# Side-chain changes in a minibinder against a Bacillus RsiV family protein

The edge of a β-strand offers backbone hydrogen bonds that almost any extended peptide could satisfy. A binder must pair with that edge and also fit the mixed aromatic, aliphatic and charged side chains around it. This is the problem posed here to a 63-residue minibinder by an RsiV family protein from Bacillus, or possibly one domain of it. Nothing has been assayed: all structures and effects on binding are model predictions.

Target sequence: SVQTFNYDLAAKKRVTLDHVLNTKTKANKTRDYLYGYIKKHDDLFDQDVKKQEIILNNERPFFFTKNGIAVVFGQYDLGPYAAGIRDVFVSAS

Starting binder: NIIEYLIKEASKGRNPRRLAEKGLKPEDVENFSLVVRKDGDGKTIIRLKLKFKDELLEQEVEV

Co-folded model of the target and the binder:
Amino acid sequence: SVQTFNYDLAAKKRVTLDHVLNTKTKANKTRDYLYGYIKKHDDLFDQDVKKQEIILNNERPFFFTKNGIAVVFGQYDLGPYAAGIRDVFVSAS
Amino acid sequence: NIIEYLIKEASKGRNPRRLAEKGLKPEDVENFSLVVRKDGDGKTIIRLKLKFKDELLEQEVEV
Repeated sequence: SVQTFNYDLAAKKRVTLDHVLNTKTKANKTRDYLYGYIKKHDDLFDQDVKKQEIILNNERPFFFTKNGIAVVFGQYDLGPYAAGIRDVFVSAS
Repeated sequence: NIIEYLIKEASKGRNPRRLAEKGLKPEDVENFSLVVRKDGDGKTIIRLKLKFKDELLEQEVEV
């Protein structure tokens, strides 16, 4: 299993993925990128995943990286248990 | 508060040396991530990621 907790120290509050992707444009661009990644990695993700099944809400685990974020998919999340926990790195534009 | 404590603890290990080498202080942290993973054997790994303006420092703790 995996849990993430993210904080913005300037705002002094917890940050969730939907706050990071706070416009439809950002969310759609991120979803499109993740969809392409999923289609390229059939060993890690189910290939019948539809774009709308990629949920980017306040419960989606993620963490900050040097150049953006990593969106985290726990065991069984859009893929088999054997694929483990998968981090998909998304650069800030 | 616990957030300040976690930042302080992450800064004590190998991070104080890295911070000093780059001229960064714990108060320069803009964001942080706490990632808690539990594998099938029940082993828990905690990673703390400190995001500065142009740098990311990480520390991992096995529990």

In the starting complex, binder residues 30 to 38, in the first strand, run antiparallel to target residues 1 to 9. The binder's first helix covers target Tyr7 and Leu9, while its second and third strands meet the target segment from Phe63 to Lys66. Each variant is built on, and compared with, the best design so far, called the parent. Changes are always to the binder.

## Lys51Arg

The variant with arginine in place of Lys51 is predicted to be a weaker binder than the parent. Lysine, on the second strand, lies against target Thr65 and Lys66, whereas arginine only grazes that region. The charge is conserved, so the broader guanidinium group probably fits less well. Lysine stays.

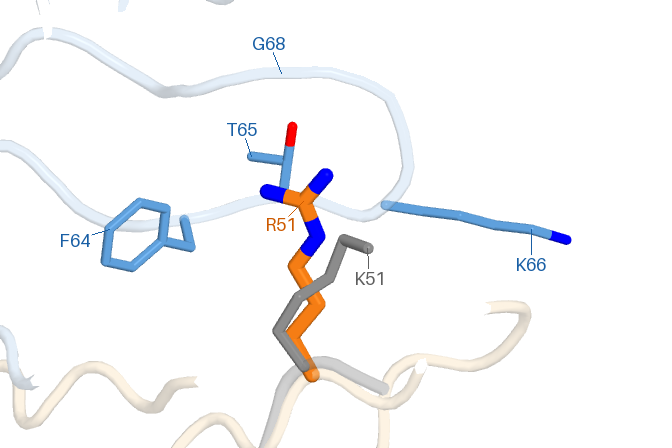
Arginine in place of Lys51 near target Phe64, Thr65 and Lys66, with the old side chain gray, the new one orange and target residues blue. Only one of the repeated predictions is pictured each time, with dashes for its possible hydrogen bonds; the text follows the consensus of the predictions, so the two can differ.

## Asn31Tyr

When tyrosine is introduced in place of Asn31, the modelled complex is tighter. This first-strand asparagine touches only target Phe64; tyrosine also reaches Asp8 and Val15, plausibly because its ring covers more surface. Binder Lys51 gains contact with target Phe64 and a hydrogen bond to the Lys66 backbone, and binder Glu55 forms a salt bridge with that lysine. This variant becomes the parent.

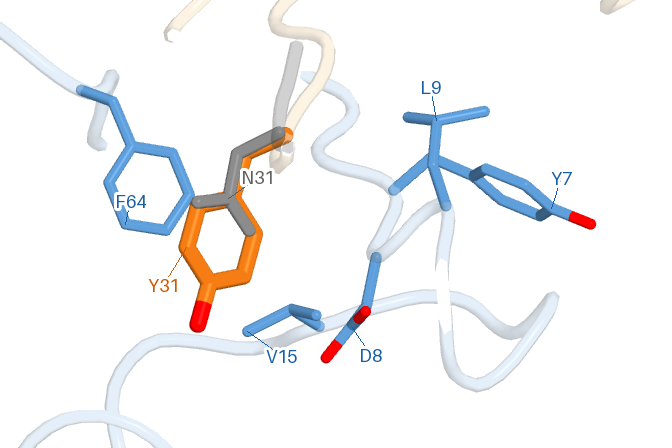
Tyrosine in place of Asn31, with target Asp8, Val15 and Phe64.

## Asp54Asn and Leu56Ala

With asparagine in place of Asp54 and alanine in place of Leu56, the variant loses to the parent on predicted affinity. Loop position 54 skims target Lys66 either way. On the third strand, alanine keeps leucine's contact with target Lys66 but not Thr65. Binder Arg37 loses its salt bridge to target Asp87, and binder Lys51 its hydrogen bond. The two changes cannot be judged separately, and neither is kept.

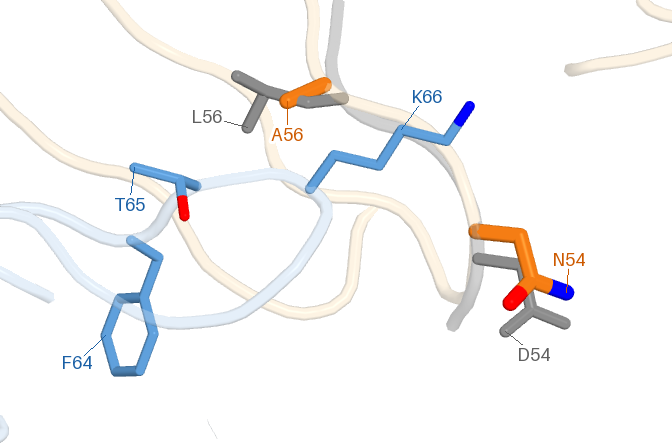
Alanine in place of Leu56 and asparagine in place of Asp54, with target Phe64, Thr65 and Lys66.

## Val36Tyr

For tyrosine in place of Val36, the computed verdict is a roughly equivalent binder. Both residues pair with target Gln3 through the backbone, and the ring adds packing against that glutamine. Covering such a polar, flexible residue apparently earns little, and valine is retained.

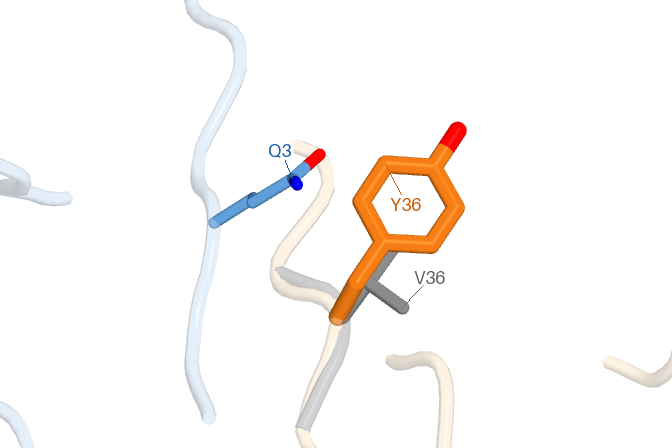
Tyrosine in place of Val36, beside target Gln3.

## Tyr31Gln, Asp39Asn and Asp54Tyr

With glutamine in place of Tyr31, asparagine in place of Asp39 and tyrosine in place of Asp54, we expect weaker binding than the parent's. Glutamine still meets target Asp8 and Phe64 but misses Val15. Position 39 loses its faint contact with target Gln75, position 54 remains marginal, and binder Lys51 loses its hydrogen bond. Removal of the ring at 31 is a plausible cause, though not an isolated one. The parent stands.

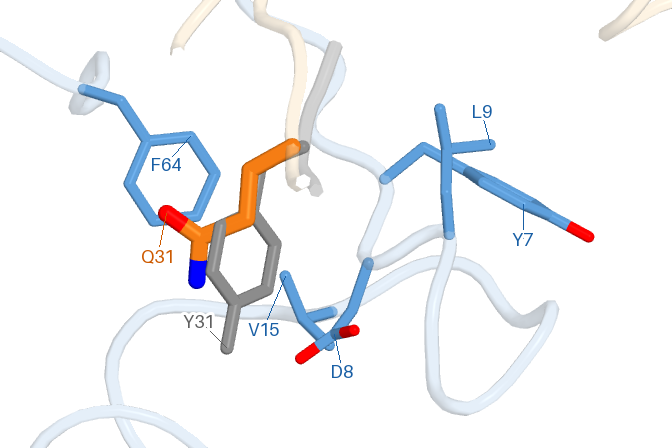
Glutamine in place of Tyr31, with target Asp8, Val15 and Phe64.

## Lys51Leu

With leucine in place of Lys51, predicted affinity is much lower. Lysine extends along target Phe64, Thr65 and Lys66 and hydrogen-bonds to the backbone there; leucine is shorter, has no side-chain donor and hardly reaches them. Binder Glu55 and Leu56 also lose their hold on this segment. Together with the arginine result, this suggests a need for a long, slender chain with a polar tip. The change is dropped.

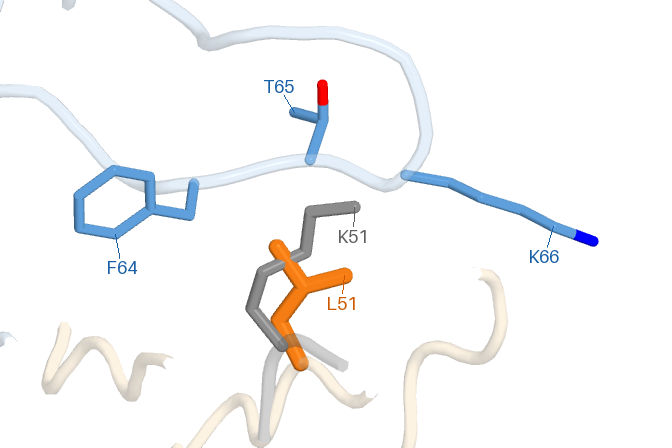
Leucine in place of Lys51, with target Phe64, Thr65 and Lys66.

## Val29Phe, Tyr31Ile and Arg37Asn

The variant with phenylalanine in place of Val29, isoleucine in place of Tyr31 and asparagine in place of Arg37 is predicted to be a far weaker binder. It cannot be placed reliably on the target, so its contacts are unknown. In the parent, Val29 and Tyr31 hold one end of the paired strand, and Arg37 holds the other through target Val2, Ile85 and Asp87. Disturbing both ends may be too much, and all three changes are discarded.

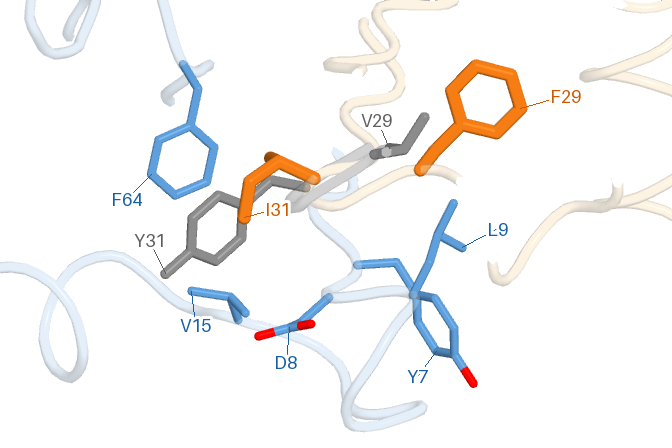
Isoleucine in place of Tyr31 and phenylalanine in place of Val29, with target Asp8, Leu9, Val15 and Phe64.

## Leu34Tyr, Arg37Ile and Asp39Ser

When tyrosine is introduced in place of Leu34, isoleucine in place of Arg37 and serine in place of Asp39, the complex is predicted to be much weaker. Again no dependable binding geometry emerges. The parent's Leu34 pairs with and rests on target Phe5, where tyrosine might be crowded, and isoleucine cannot replace arginine's salt bridge. These explanations remain conjectures, and the parent is unchanged.

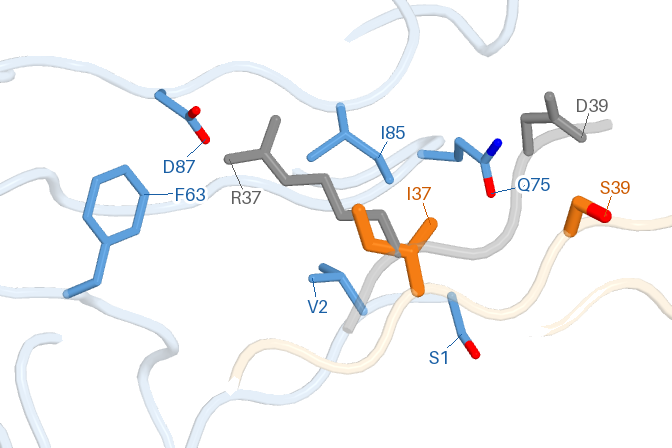
Isoleucine in place of Arg37 and serine in place of Asp39, with target Val2, Gln75, Ile85 and Asp87.

## Leu56Phe

Against the parent, phenylalanine in place of Leu56 loses on computed affinity. The ring adds target Phe64 to leucine's contacts with Thr65 and Lys66. However, binder Lys51 comes away from target Phe64 and Thr65, and the salt bridge from binder Glu55 disappears. The larger residue seems to compete with its neighbours for the same surface, and it is not adopted.

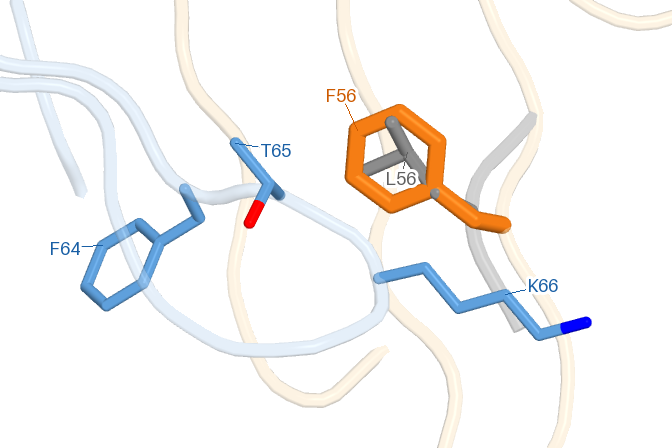
Phenylalanine in place of Leu56, with target Phe64, Thr65 and Lys66.

## Val29Leu

Leucine in place of Val29 yields an approximately equivalent binder by prediction. Either aliphatic residue in this loop rests against target Leu9, and binder Ile3 shifts from target Tyr7 to Leu9. The hydrogen bond from binder Lys51 and the salt bridge from binder Glu55 both lapse, so neither alone appears to dictate an outcome. Valine remains.

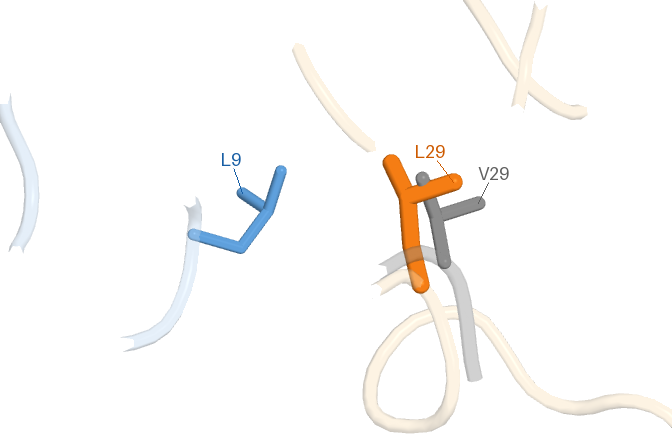
Leucine in place of Val29, beside target Leu9.

## Tyr31Trp, Val36Leu and Leu56Phe

For tryptophan in place of Tyr31, leucine in place of Val36 and phenylalanine in place of Leu56, binding is expected to be far weaker than the parent's. Despite its size, tryptophan retains only target Phe64, giving up Asp8 and Val15. Leucine keeps the backbone pairing with target Gln3 and touches Phe5, while Phe56 again appears to displace binder Lys51. Phenylalanine is already unfavorable alone, and the poorer coverage at 31 may deepen the loss. None is carried forward.

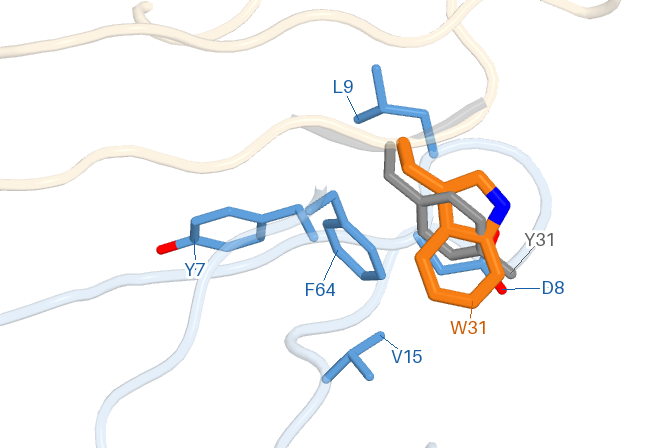
Tryptophan in place of Tyr31, with target Asp8, Val15 and Phe64.

## Val29Glu

With glutamate in place of Val29, modelled affinity is lower. The contact with target Leu9 almost vanishes, consistent with a carboxylate preferring water to a hydrocarbon neighbour. Farther away, binder Lys51 trades packing on target Phe64 and Thr65 for a hydrogen bond to the Thr65 backbone. Valine is kept.

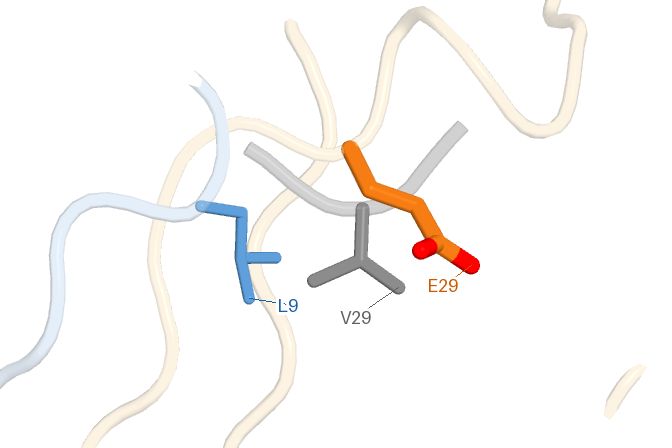
Glutamate in place of Val29, beside target Leu9.

## Phe32Leu, Lys49Val and Leu56Ala

The variant with leucine in place of Phe32, valine in place of Lys49 and alanine in place of Leu56 is predicted to be a stronger binder than the parent. Leucine preserves the backbone pairing with target Tyr7 but loses the ring's packing against it. Valine, on the second strand, only brushes target Phe63, which lysine lay against, and alanine still meets Thr65 and Lys66. Binder Arg47 gains a salt bridge to target Asp87, and binder Lys51 a hydrogen bond to the target Thr65 backbone. Smaller side chains may let the sheet settle closer, although no single change can be credited. All three enter the parent.

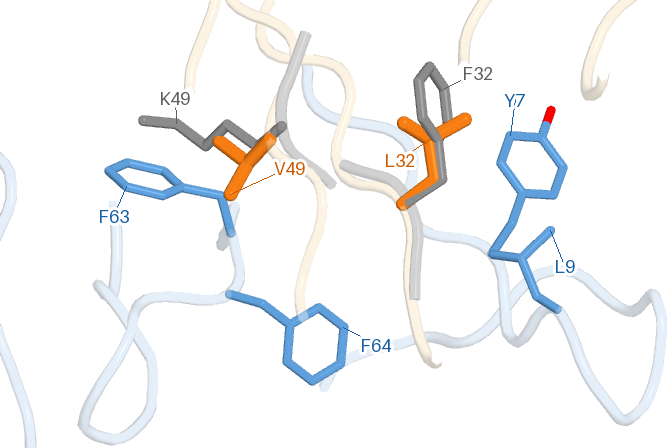
Leucine in place of Phe32 and valine in place of Lys49, with target Tyr7, Leu9, Phe63 and Phe64.

## Glu30Asp, Ser33Arg and Lys51Glu

When aspartate is introduced in place of Glu30, arginine in place of Ser33 and glutamate in place of Lys51, the predicted complex is much weaker. Its arrangement is too uncertain for contacts to be read. The parent's Glu30 pairs with target Leu9 through the backbone, which aspartate could also do. Its small Ser33 sits against target Phe63 and hydrogen-bonds to Asn6 and the Phe64 backbone, probably leaving little room for arginine. Glutamate at 51 cannot donate lysine's hydrogen bonds. The set is rejected.

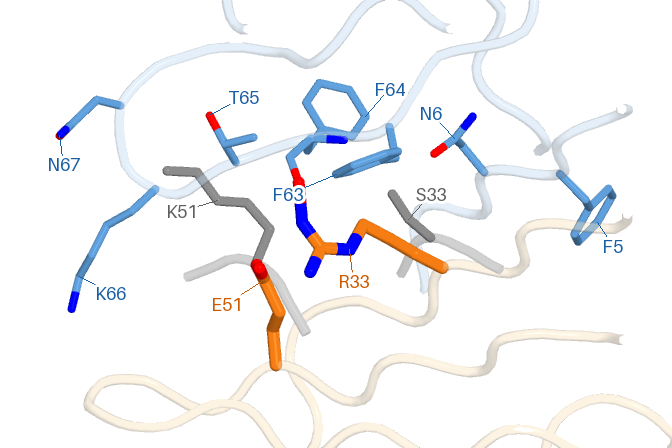
Arginine in place of Ser33 and glutamate in place of Lys51, with target Asn6 and Phe63 to Lys66.

## Val36Ile and Leu48Ile

With isoleucine in place of both Val36 and Leu48, the variant wins on predicted affinity. Position 36 keeps its backbone pairing with target Gln3, position 48 has no lasting target contact before or after, and binder Ile7 loosens from target Leu9. These contacts do not explain the gain. Isoleucine favors β-strands and might steady the binder's own sheet. Both changes are carried forward.

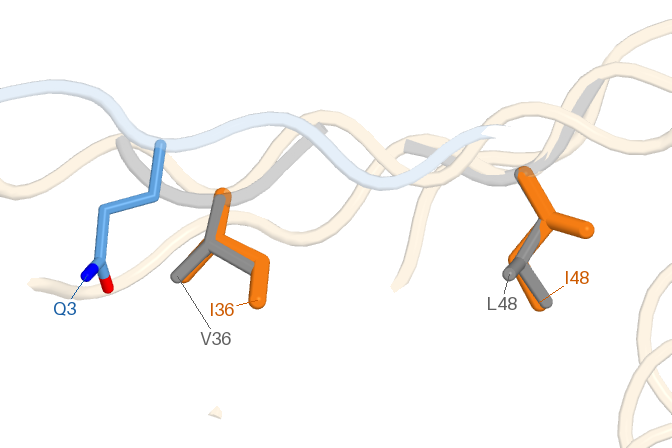
Isoleucine in place of Val36 and Leu48, with target Gln3.

## Ile7Thr, Asp54Asn and Glu55Asp

For threonine in place of Ile7, asparagine in place of Asp54 and aspartate in place of Glu55, the computed verdict is an impaired binder. Helix position 7 and loop position 54 stay at the fringe of the interface. Aspartate, a methylene shorter than glutamate, fails to keep the salt bridge to target Lys66. Binder Ala56 leaves target Thr65, while binder Leu32 picks up target Leu9. Shorter reach at 55 may contribute, as may a polar residue in the helix. The parent is retained.

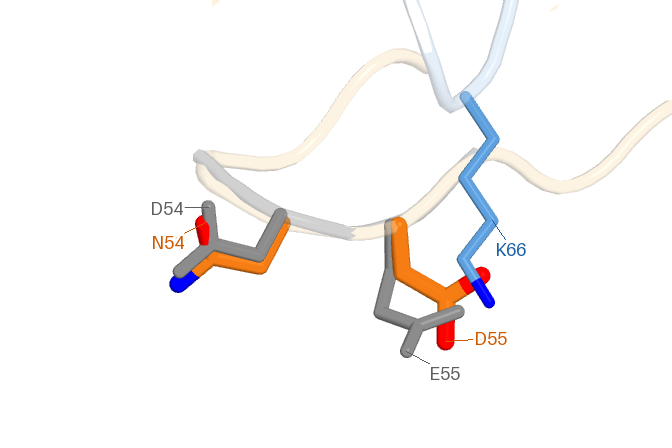
Aspartate in place of Glu55 and asparagine in place of Asp54, beside target Lys66.

## Lys25Arg, Lys38Pro and Asp54Asn

With arginine in place of Lys25, proline in place of Lys38 and asparagine in place of Asp54, we expect stronger binding than the parent's. Loop position 25 stays clear of the target, and position 54 still only grazes target Lys66. At the end of the first strand, proline, which lacks an amide hydrogen, exchanges lysine's backbone bond with target Ser1 for packing against Ile85. Binder Lys51 gains packing on target Lys66 but loses its bond to Thr65, which binder Ala56 also leaves. The new nonpolar contact is a reasonable but unproven source of the gain. This variant becomes the parent.

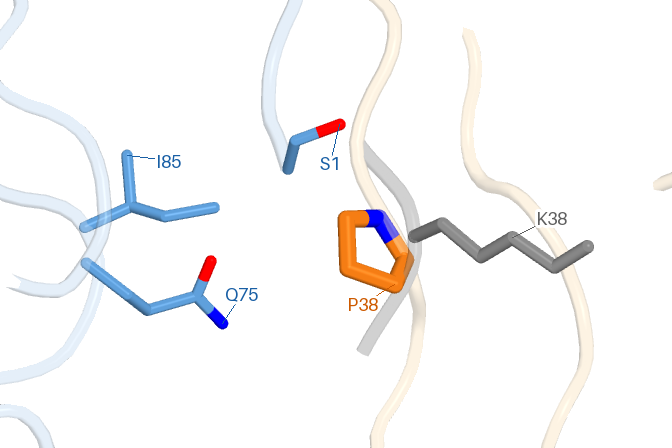
Proline in place of Lys38, with target Ser1, Gln75 and Ile85.

## Glu9Leu

With leucine in place of the binder's Glu9, predicted affinity is lower. Neither residue at this helix position makes a persistent target contact, but binder Ile3 loses its packing on target Tyr7. The effect is presumably indirect, perhaps a shift of the helix. Glutamate stays.

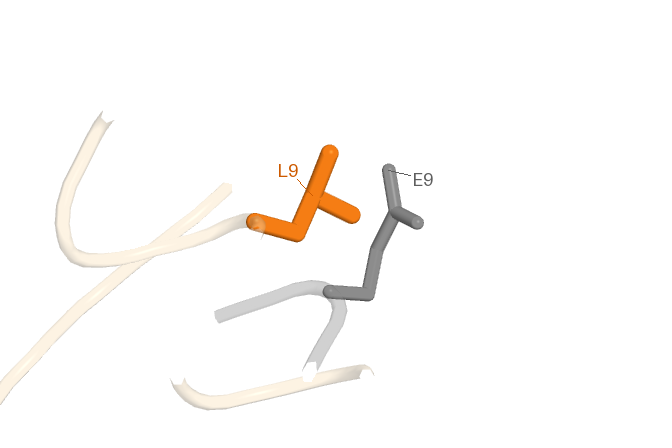
Leucine in place of binder Glu9, with the old binder superimposed on the new pose and no target residue near enough to draw.

## The resulting design

The best design overall carries Arg25, Tyr31, Leu32, Ile36, Pro38, Ile48, Val49, Asn54 and Ala56. It is predicted to bind far better than the starting design, and its interface is modelled with confidence.

Final binder: NIIEYLIKEASKGRNPRRLAEKGLRPEDVEYLSLVIRPDGDGKTIIRIVLKFKNEALEQEVEV

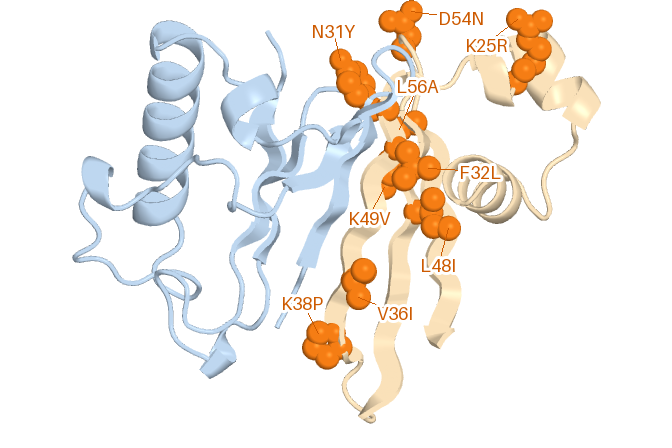
The whole final complex, with the target pale blue, the binder pale orange and side chains that differ from the start as orange spheres.

## What the target asks of a binder

The predictions favor a strand that pairs through binder positions 30, 32, 34 and 36 with target Leu9, Tyr7, Phe5 and Gln3. Along it, the clearest single gain is tyrosine at 31, against target Asp8 and Phe64. Valine or leucine at 29 suits target Leu9, whereas glutamate does not. Ser33, Leu34 and Arg37 make close contacts and are prudent to keep, although they were altered only in combinations. The favored design also has isoleucine at 36 and 48, proline at 38 against target Ile85, and Arg47 paired with target Asp87.

Beside target Phe64 to Lys66, the predictions favor lysine at 51 over both arginine and leucine. The best design supports it with a glutamate at 55, long enough to reach target Lys66, and a compact residue at 56. They disfavor an aromatic ring at 56 and leucine at binder position 9, away from the interface. Added bulk is no general remedy, since a larger side chain can gain a contact while costing its neighbours theirs.